Nanobody design against an XRE family transcriptional regulator

The target is an XRE family transcriptional regulator from Eubacteriales, or possibly one domain of it: MSLSIELAIKKYLADRGIRQSFVSEKCGFTKQKMYAITSGKQKVTADEYGLICEAVGVPYDYFYNAVSDNNVL

The starting nanobody, numbered sequentially like the target: QVQLQESGGGLVQAGGSLRLSCAVSGSSVGIFRADWYRQAPGKQRELVASLDISGSTDYADSVKGRFTITRDNAKNTVYLQMNSLKPEDTAVYYCHALVFYFGGRRGSGNYWGQGTQVTVSS

Structure prediction before any mutation:
């Protein structure tokens, strides 16, 4: 079953013990915005996606490739 | 040099099917959102289908149940499967994509294809 990009990000953070608050602080997001994105209530924009990749230290194609392969890394 | 190229248009009988393709060229790019628009002669361009990177789709009421938008991220290609075609589907179909750049600095851009003609005869 495929995951959305937002849920792939959520799973990545959960699997690695990365706090959403850490990511939101690095991205300049409110905690509310970060939660809305990772819960699937708000779609991530292209700029926000890039900022999240930078915050967690993965290449920009990381989550993009995960959803195209029907897997979560 | 990002470019979008539509293909798969042509002449088809009513009730028939066509699959349009929109290939996004460019190094280290991905499709963050894709849309199909259409414009019939003398009419305003209208959104037909959209697909975002999260898998959410949206369709114009006039095509719901007949058209399906999909993508293949490995090929950077978006498809529009058009079934049960009607003469009123006759139009030039345009691909639009929000393309994200994976290489170098963070960035994205919006791009349009040149269009492909779909003609549905009765």
């Amino acid at each position: 079953m495929s995951l959305s990009i937002e849920l792939a990000i959520k799973k990545y953070l959960a699997d690695r013990g990365i706090r959403q608050s850490f990511v939101s602080e690095k991205c300049g997001f409110t905690k509310q915005k970060m939660y809305a994105i990772t819960s699937g209530k708000q779609k991530v924009t292209a700029d926000e996606y890039g900022l999240i990749c930078e915050a967690v230290g993965v290449p920009y194609d990381y989550f993009y490739n995960a959803v195209s392969d029907n897997n979560v890394l | 040099q990002v470019q979008l190229q539509e293909s798969g248009g042509g002449l088809v009988q009513a009730g028939g099917s066509l699959r349009l393709s929109c290939a996004v060229s460019g190094s280290s790019v991905g499709i963050f959102r894709a849309d199909w628009y259409r414009q019939a002669p003398g009419k305003q361009r209208e959104l037909v289908a959209s697909l975002d990177i999260s898998g959410s789709t949206d369709y114009a009421d006039s095509v719901k149940g007949r058209f399906t938008i999909t993508r293949d991220n490995a090929k950077n290609t978006v498809y529009l499967q058009m079934n049960s075609l009607k003469p009123e589907d006759t139009a030039v179909y345009y691909c639009h994509a929000l393309v994200f750049y994976f290489g170098g600095r963070r960035g994205s851009g919006n791009y349009w294809g040149q269009g492909t003609q779909v003609t549905v005869s009765s």

All structures and binding effects here are computed, not measured, and may be mistaken.

The F102K mutant is expected to be a weaker binder than the starting design, which stays the baseline. F102, in the binder's CDR3, lies against the target's Y60, D61 and Y64. Lysine might seem a natural partner for D61, but the mutant cannot be placed on the target with confidence. A charged tip is probably a poor substitute for a nonpolar ring beside these tyrosines.

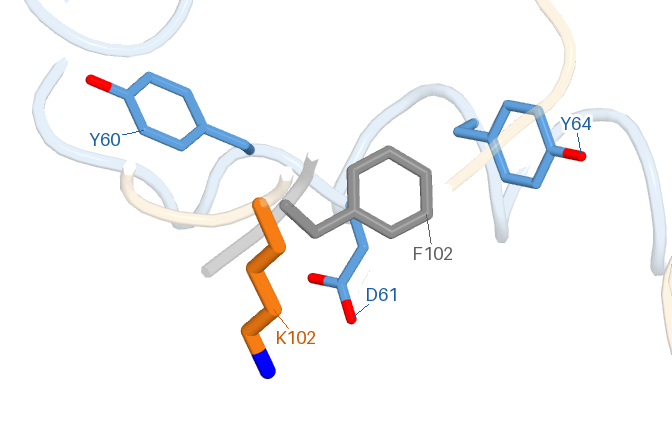
F102K on the baseline's pose near the target's Y60, D61 and Y64, with the old side chain gray, the new one orange and target residues blue. In every panel, a dashed line is a polar contact in that particular model; the description keeps to bonds found in a majority of the models.

With S54P, predicted affinity falls. The binder's S54, in CDR2, makes a hydrogen bond to the target's E6, and the proline version has no reliable docking position. Proline lacks both the hydroxyl and the backbone NH, and it restricts the shape of the loop, so either lost bonding or strain could be responsible.

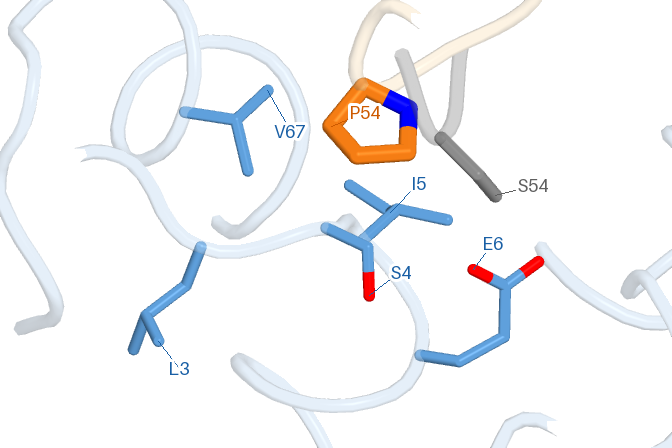
S54P overlaid on the baseline's pose, beside the target's L3, S4, I5, E6 and V67.

The double swap F102N/G104L makes the modelled interaction weaker. In CDR3, it trades the ring that covers the target's Y60, D61 and Y64 for a small polar amide, and adds bulk at a glycine that only grazes Y60. The resulting placement is uncertain. Lost nonpolar surface and a less flexible loop are both plausible causes, and this mutant cannot separate them.

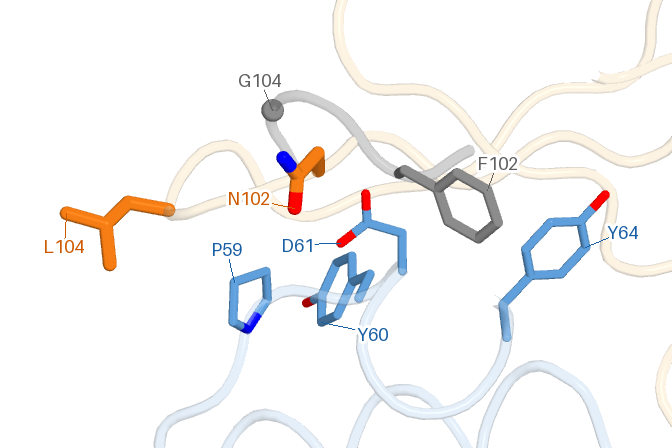
F102N/G104L with the target's P59, Y60, D61 and Y64.

For F32L, predicted affinity falls. The binder's F32, in CDR1, nestles against the target's V44, T45, A46 and Y49, and with leucine no dependable complex emerges. Leucine is hydrophobic too, which suggests that this patch needs the size or flat shape of the ring as well as its greasiness.

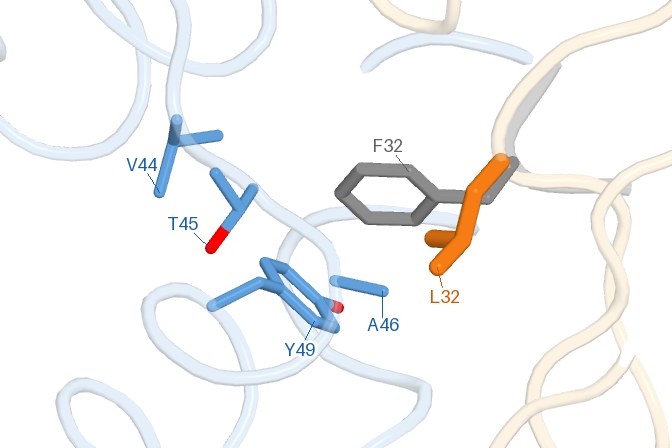
F32L laid onto the baseline's pose, with the target's V44, T45, A46 and Y49.

I31S/D52F is expected to be a weaker binder. In the baseline, I31 of CDR1 hydrogen bonds through its backbone to the target's Y64, and D52 of CDR2 forms a salt bridge with the target's K43. The mutant's pose is unresolved. Serine could in principle keep a backbone bond, whereas phenylalanine cannot pair with a charge, so D52F is the likelier culprit, though it is not tested alone.

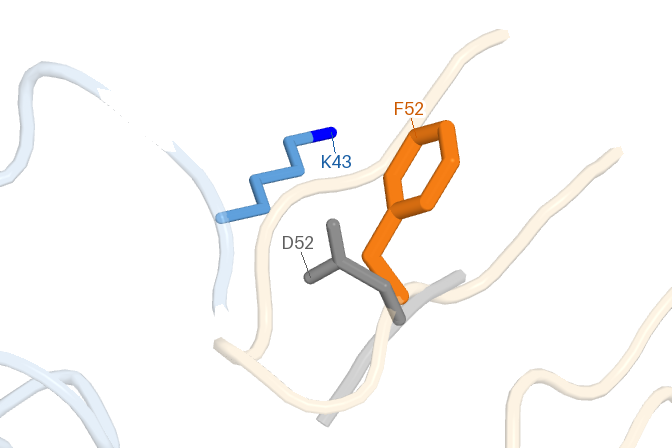
The D52F swap on the baseline's pose, next to the target's K43.

The modelled interaction gets weaker with I31F/F32Q. This pair moves the aromatic ring one step along CDR1, to the residue whose backbone bonds to the target's Y64, and leaves a polar glutamine where F32 meets the target's V44, T45, A46 and Y49. No trustworthy arrangement is found. A ring next door apparently cannot stand in for F32, and it may do harm of its own.

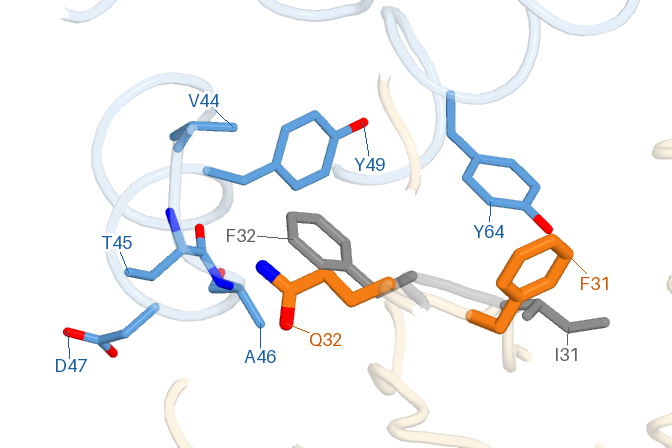
I31F/F32Q superimposed on the baseline's pose, with the target's V44, T45, A46, D47, Y49 and Y64.

Predicted affinity also falls for F32I/F102L. Both binder rings become branched aliphatic side chains, one at the target patch running from V44 to Y49 and the other beside the target's Y60, D61 and Y64. The complex is too uncertain to read new contacts from. Given the F32L result, losing the ring at 32 could be enough, so this says little about leucine at 102.

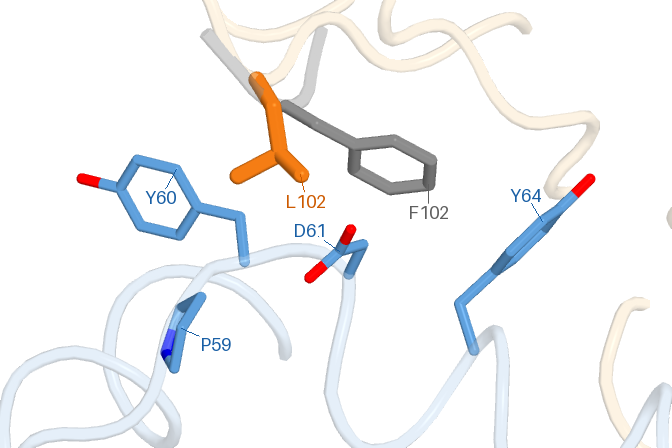
The F102L swap on the baseline's pose, among the target's P59, Y60, D61 and Y64.

R106L is expected to be a weaker binder, so the starting design is still the baseline. R106, in CDR3, forms salt bridges with the target's D47 and E54 while resting along its G50, L51 and Y60. Leucine keeps some hydrophobic character but has neither the reach nor the charge, and the mutant finds no clear position. This acidic stretch of helix seems to favor a long, positive partner.

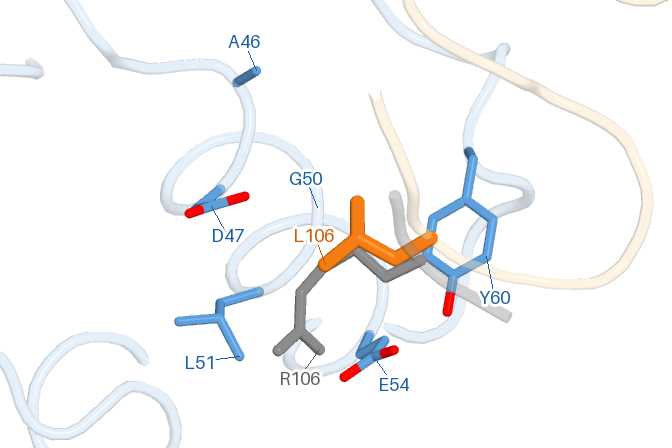
R106L with the target's A46, D47, G50, L51, E54 and Y60.

With S56D/F102M, predicted affinity rises sharply, and the mutant becomes the baseline. In CDR2, the hydrogen bond from S56 to the target's K43 becomes a salt bridge from D56, so that lysine now has an acidic partner alongside the binder's D52. In CDR3, M102 keeps contact with the target's D61 and Y64 but gives up Y60. The framework residue N73 also stops leaning on the target's S68. The added charge pairing is an appealing explanation, and flexible, nonpolar methionine may fit where lysine does not, but neither swap can take the credit alone.

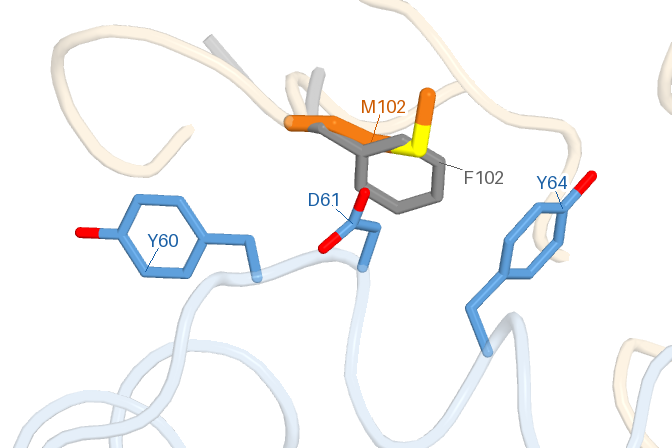
The F102M swap beside the target's Y60, D61 and Y64.

Adding I31F to this baseline makes the modelled interaction much weaker. The binder's I31 now only brushes the target's Y64, yet with phenylalanine there the nanobody has no credible pose. A position with little direct contact can still have limited room: the larger ring may crowd the target or disturb CDR1 and the neighboring F32.

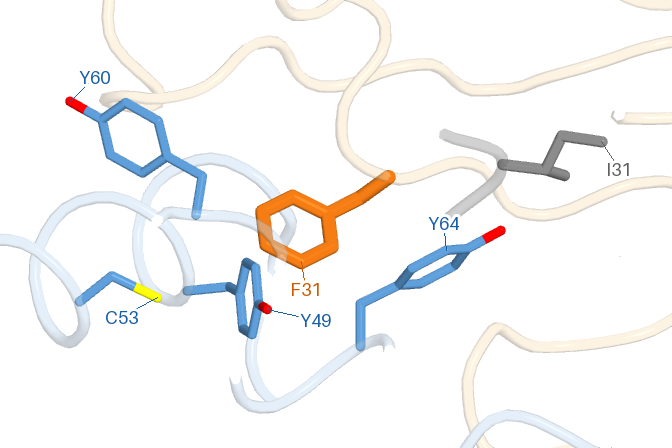
I31F set on the baseline's pose, near the target's Y49, C53, Y60 and Y64.

L98N is expected to be a stronger binder and is carried forward. L98, near the base of CDR3, sits against the target's A46, while the smaller, polar N98 hardly reaches it. The contacts do not explain the gain. Asparagine may let the loop or nearby side chains settle better, but that is conjecture.

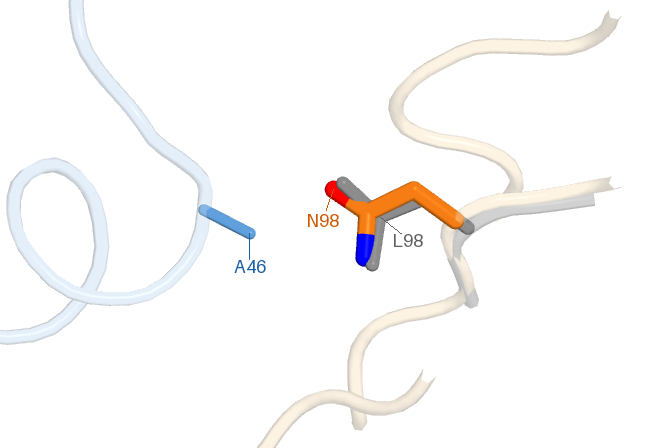
L98N next to the target's A46.

Predicted affinity falls steeply with S54E. In the current baseline, the binder's S54 tucks against the target's S4 and hydrogen bonds to the backbone of its I5. Glutamate leaves the placement in doubt, perhaps because it is too long for the spot and brings negative charge near the target's E6. Together with S54P, this points to a need for a small hydrogen bond partner here.

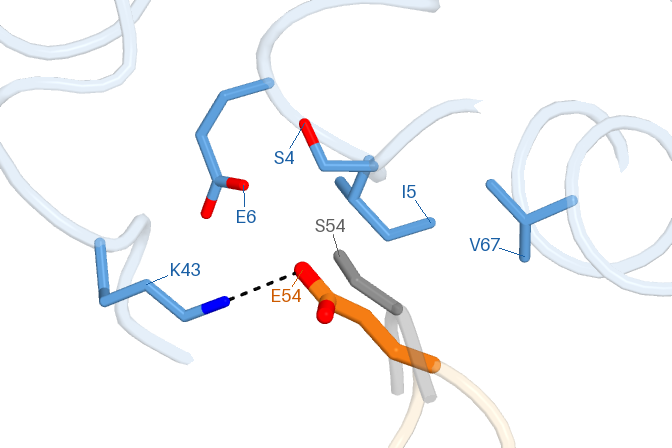
S54E with the target's S4, I5, E6, K43 and V67.

I31V leaves predicted affinity essentially unchanged, and the baseline keeps isoleucine. Either side chain makes only glancing contact with the target's Y64. Valine retains the branched, nonpolar character with one carbon fewer, so this CDR1 position appears to tolerate a modest trim much better than the enlargement to phenylalanine.

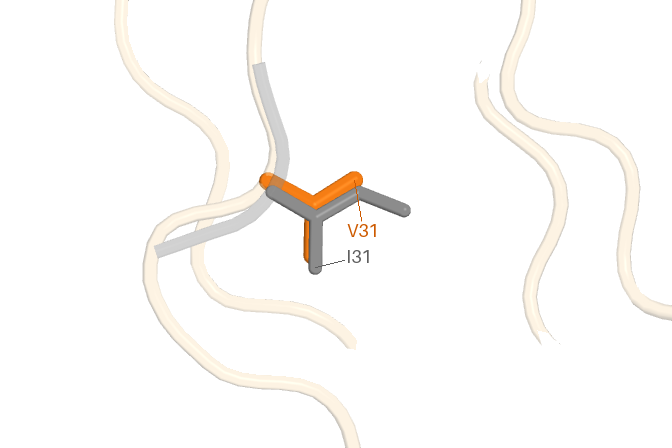
I31V, with no target residue close enough to be drawn.

The D52S/S108Y mutant is expected to be a far weaker binder. It removes the charge by which the binder's D52 pairs with the target's K43, and puts a bulky ring in place of S108, a CDR3 residue hydrogen bonded to the target's D47. No convincing complex is obtained, and either swap could account for that. Both mutants lacking D52 fare poorly, but each carries a second swap, so the case for D52 remains indirect.

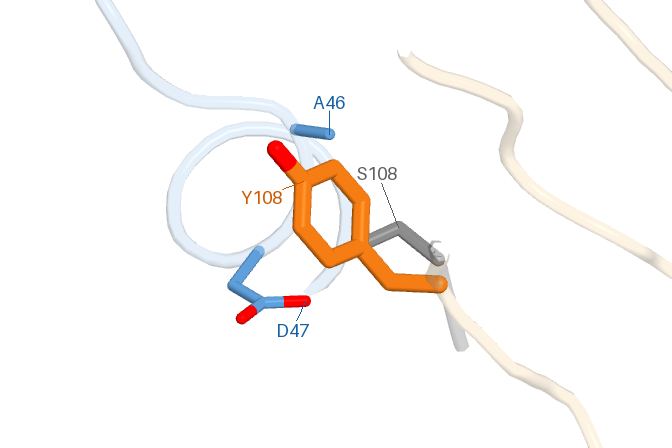
The S108Y swap overlaid on the baseline's pose, by the target's A46 and D47.

With I53A, the modelled interaction gets stronger, and the swap joins the baseline. Despite its smaller size, A53 in CDR2 touches the same target residues as isoleucine does, I5 and Y64. Elsewhere, the backbone of the binder's I31 regains its hydrogen bond to Y64. Removing bulk may allow CDR1 and CDR2 to seat more snugly around that tyrosine.

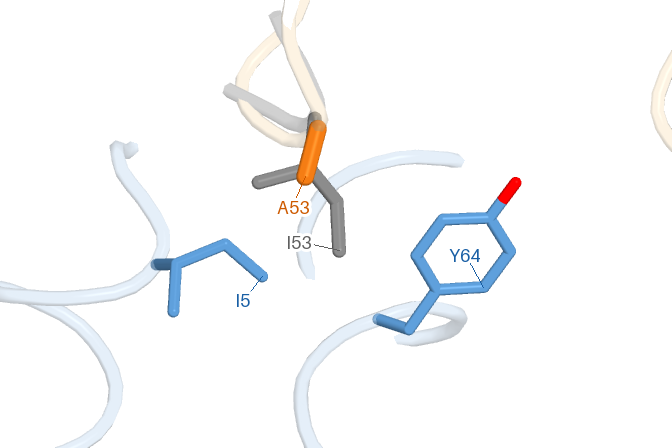
I53A with the target's I5 and Y64.

A53L brings a large fall in predicted affinity and is not kept. The binder's L53 still meets the target's I5 and Y64 and extends to V67 as well, so wider contact does not mean a better fit. Alanine outperforms both isoleucine and leucine, which suggests a tight space where a larger side chain holds the loop away from its preferred position.

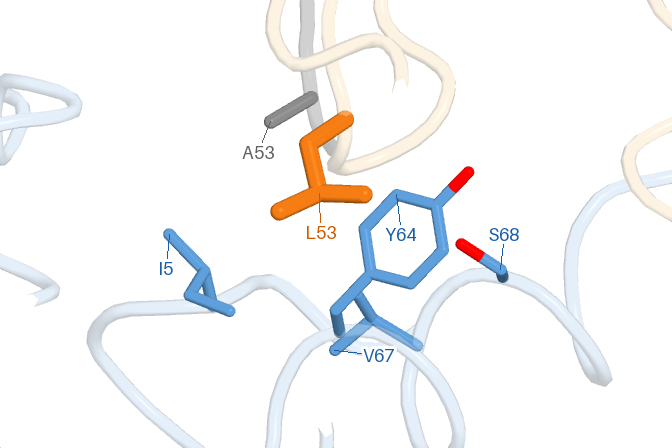
A53L among the target's I5, Y64, V67 and S68.

For F32M, the modelled interaction gets much weaker. The binder's F32 still rests on the target's V44, T45, A46 and Y49, and replacing it again leaves the binding mode undetermined. Methionine is accepted at 102, but here a flexible chain probably cannot reproduce the broad, rigid face of the ring.

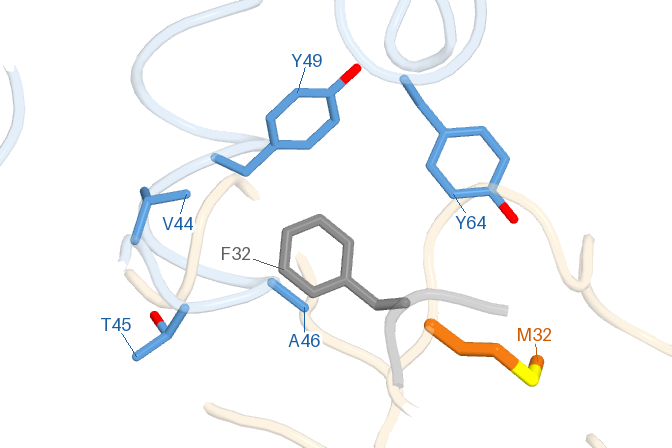
F32M laid onto the baseline's pose, with the target's V44, T45, A46, Y49 and Y64.

The best design overall is I53A/S56D/L98N/F102M. It has a confidently modelled interface and is expected to be a much stronger binder than the starting nanobody.

Its sequence is: QVQLQESGGGLVQAGGSLRLSCAVSGSSVGIFRADWYRQAPGKQRELVASLDASGDTDYADSVKGRFTITRDNAKNTVYLQMNSLKPEDTAVYYCHANVFYMGGRRGSGNYWGQGTQVTVSS

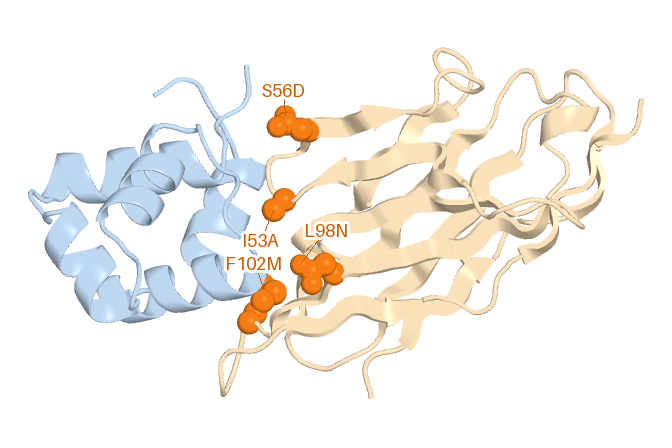
The whole final complex, with the target pale blue, the binder pale orange and the side chains that differ from the start as orange spheres.

For this target, the predictions favor nonpolar contact around its Y49 and Y64, supported by complementary charges. The binder's F32 should keep its ring against the target's V44, T45, A46 and Y49, since every mutant that replaces it is predicted to bind less well. The binder's F100 lies on the target's Y49 and Y64, and its N73 hydrogen bonds to Y64 and S68, although neither position is varied. The target's K43 is best served by acidic partners, D52 and D56. The binder's R106 suits the target's helix, pairing with E54 and lying along G50, L51 and Y60, while S108 supplies a hydrogen bond to D47. Methionine at binder position 102 contacts the target's D61, with its benefit seen only alongside D56.

Elsewhere on the binder, the predictions favor modest side chains: alanine at 53 against the target's I5 and Y64, serine at 54 by the backbone of I5, and isoleucine or valine at 31. Asparagine is preferred to leucine at 98, for reasons the contacts leave open. The swaps to avoid are added bulk at 31 or 53, proline or glutamate at 54, lysine at 102, and loss of the ring at 32 or the charge at 106. Removing the acid at 52 also looks risky, on less direct evidence.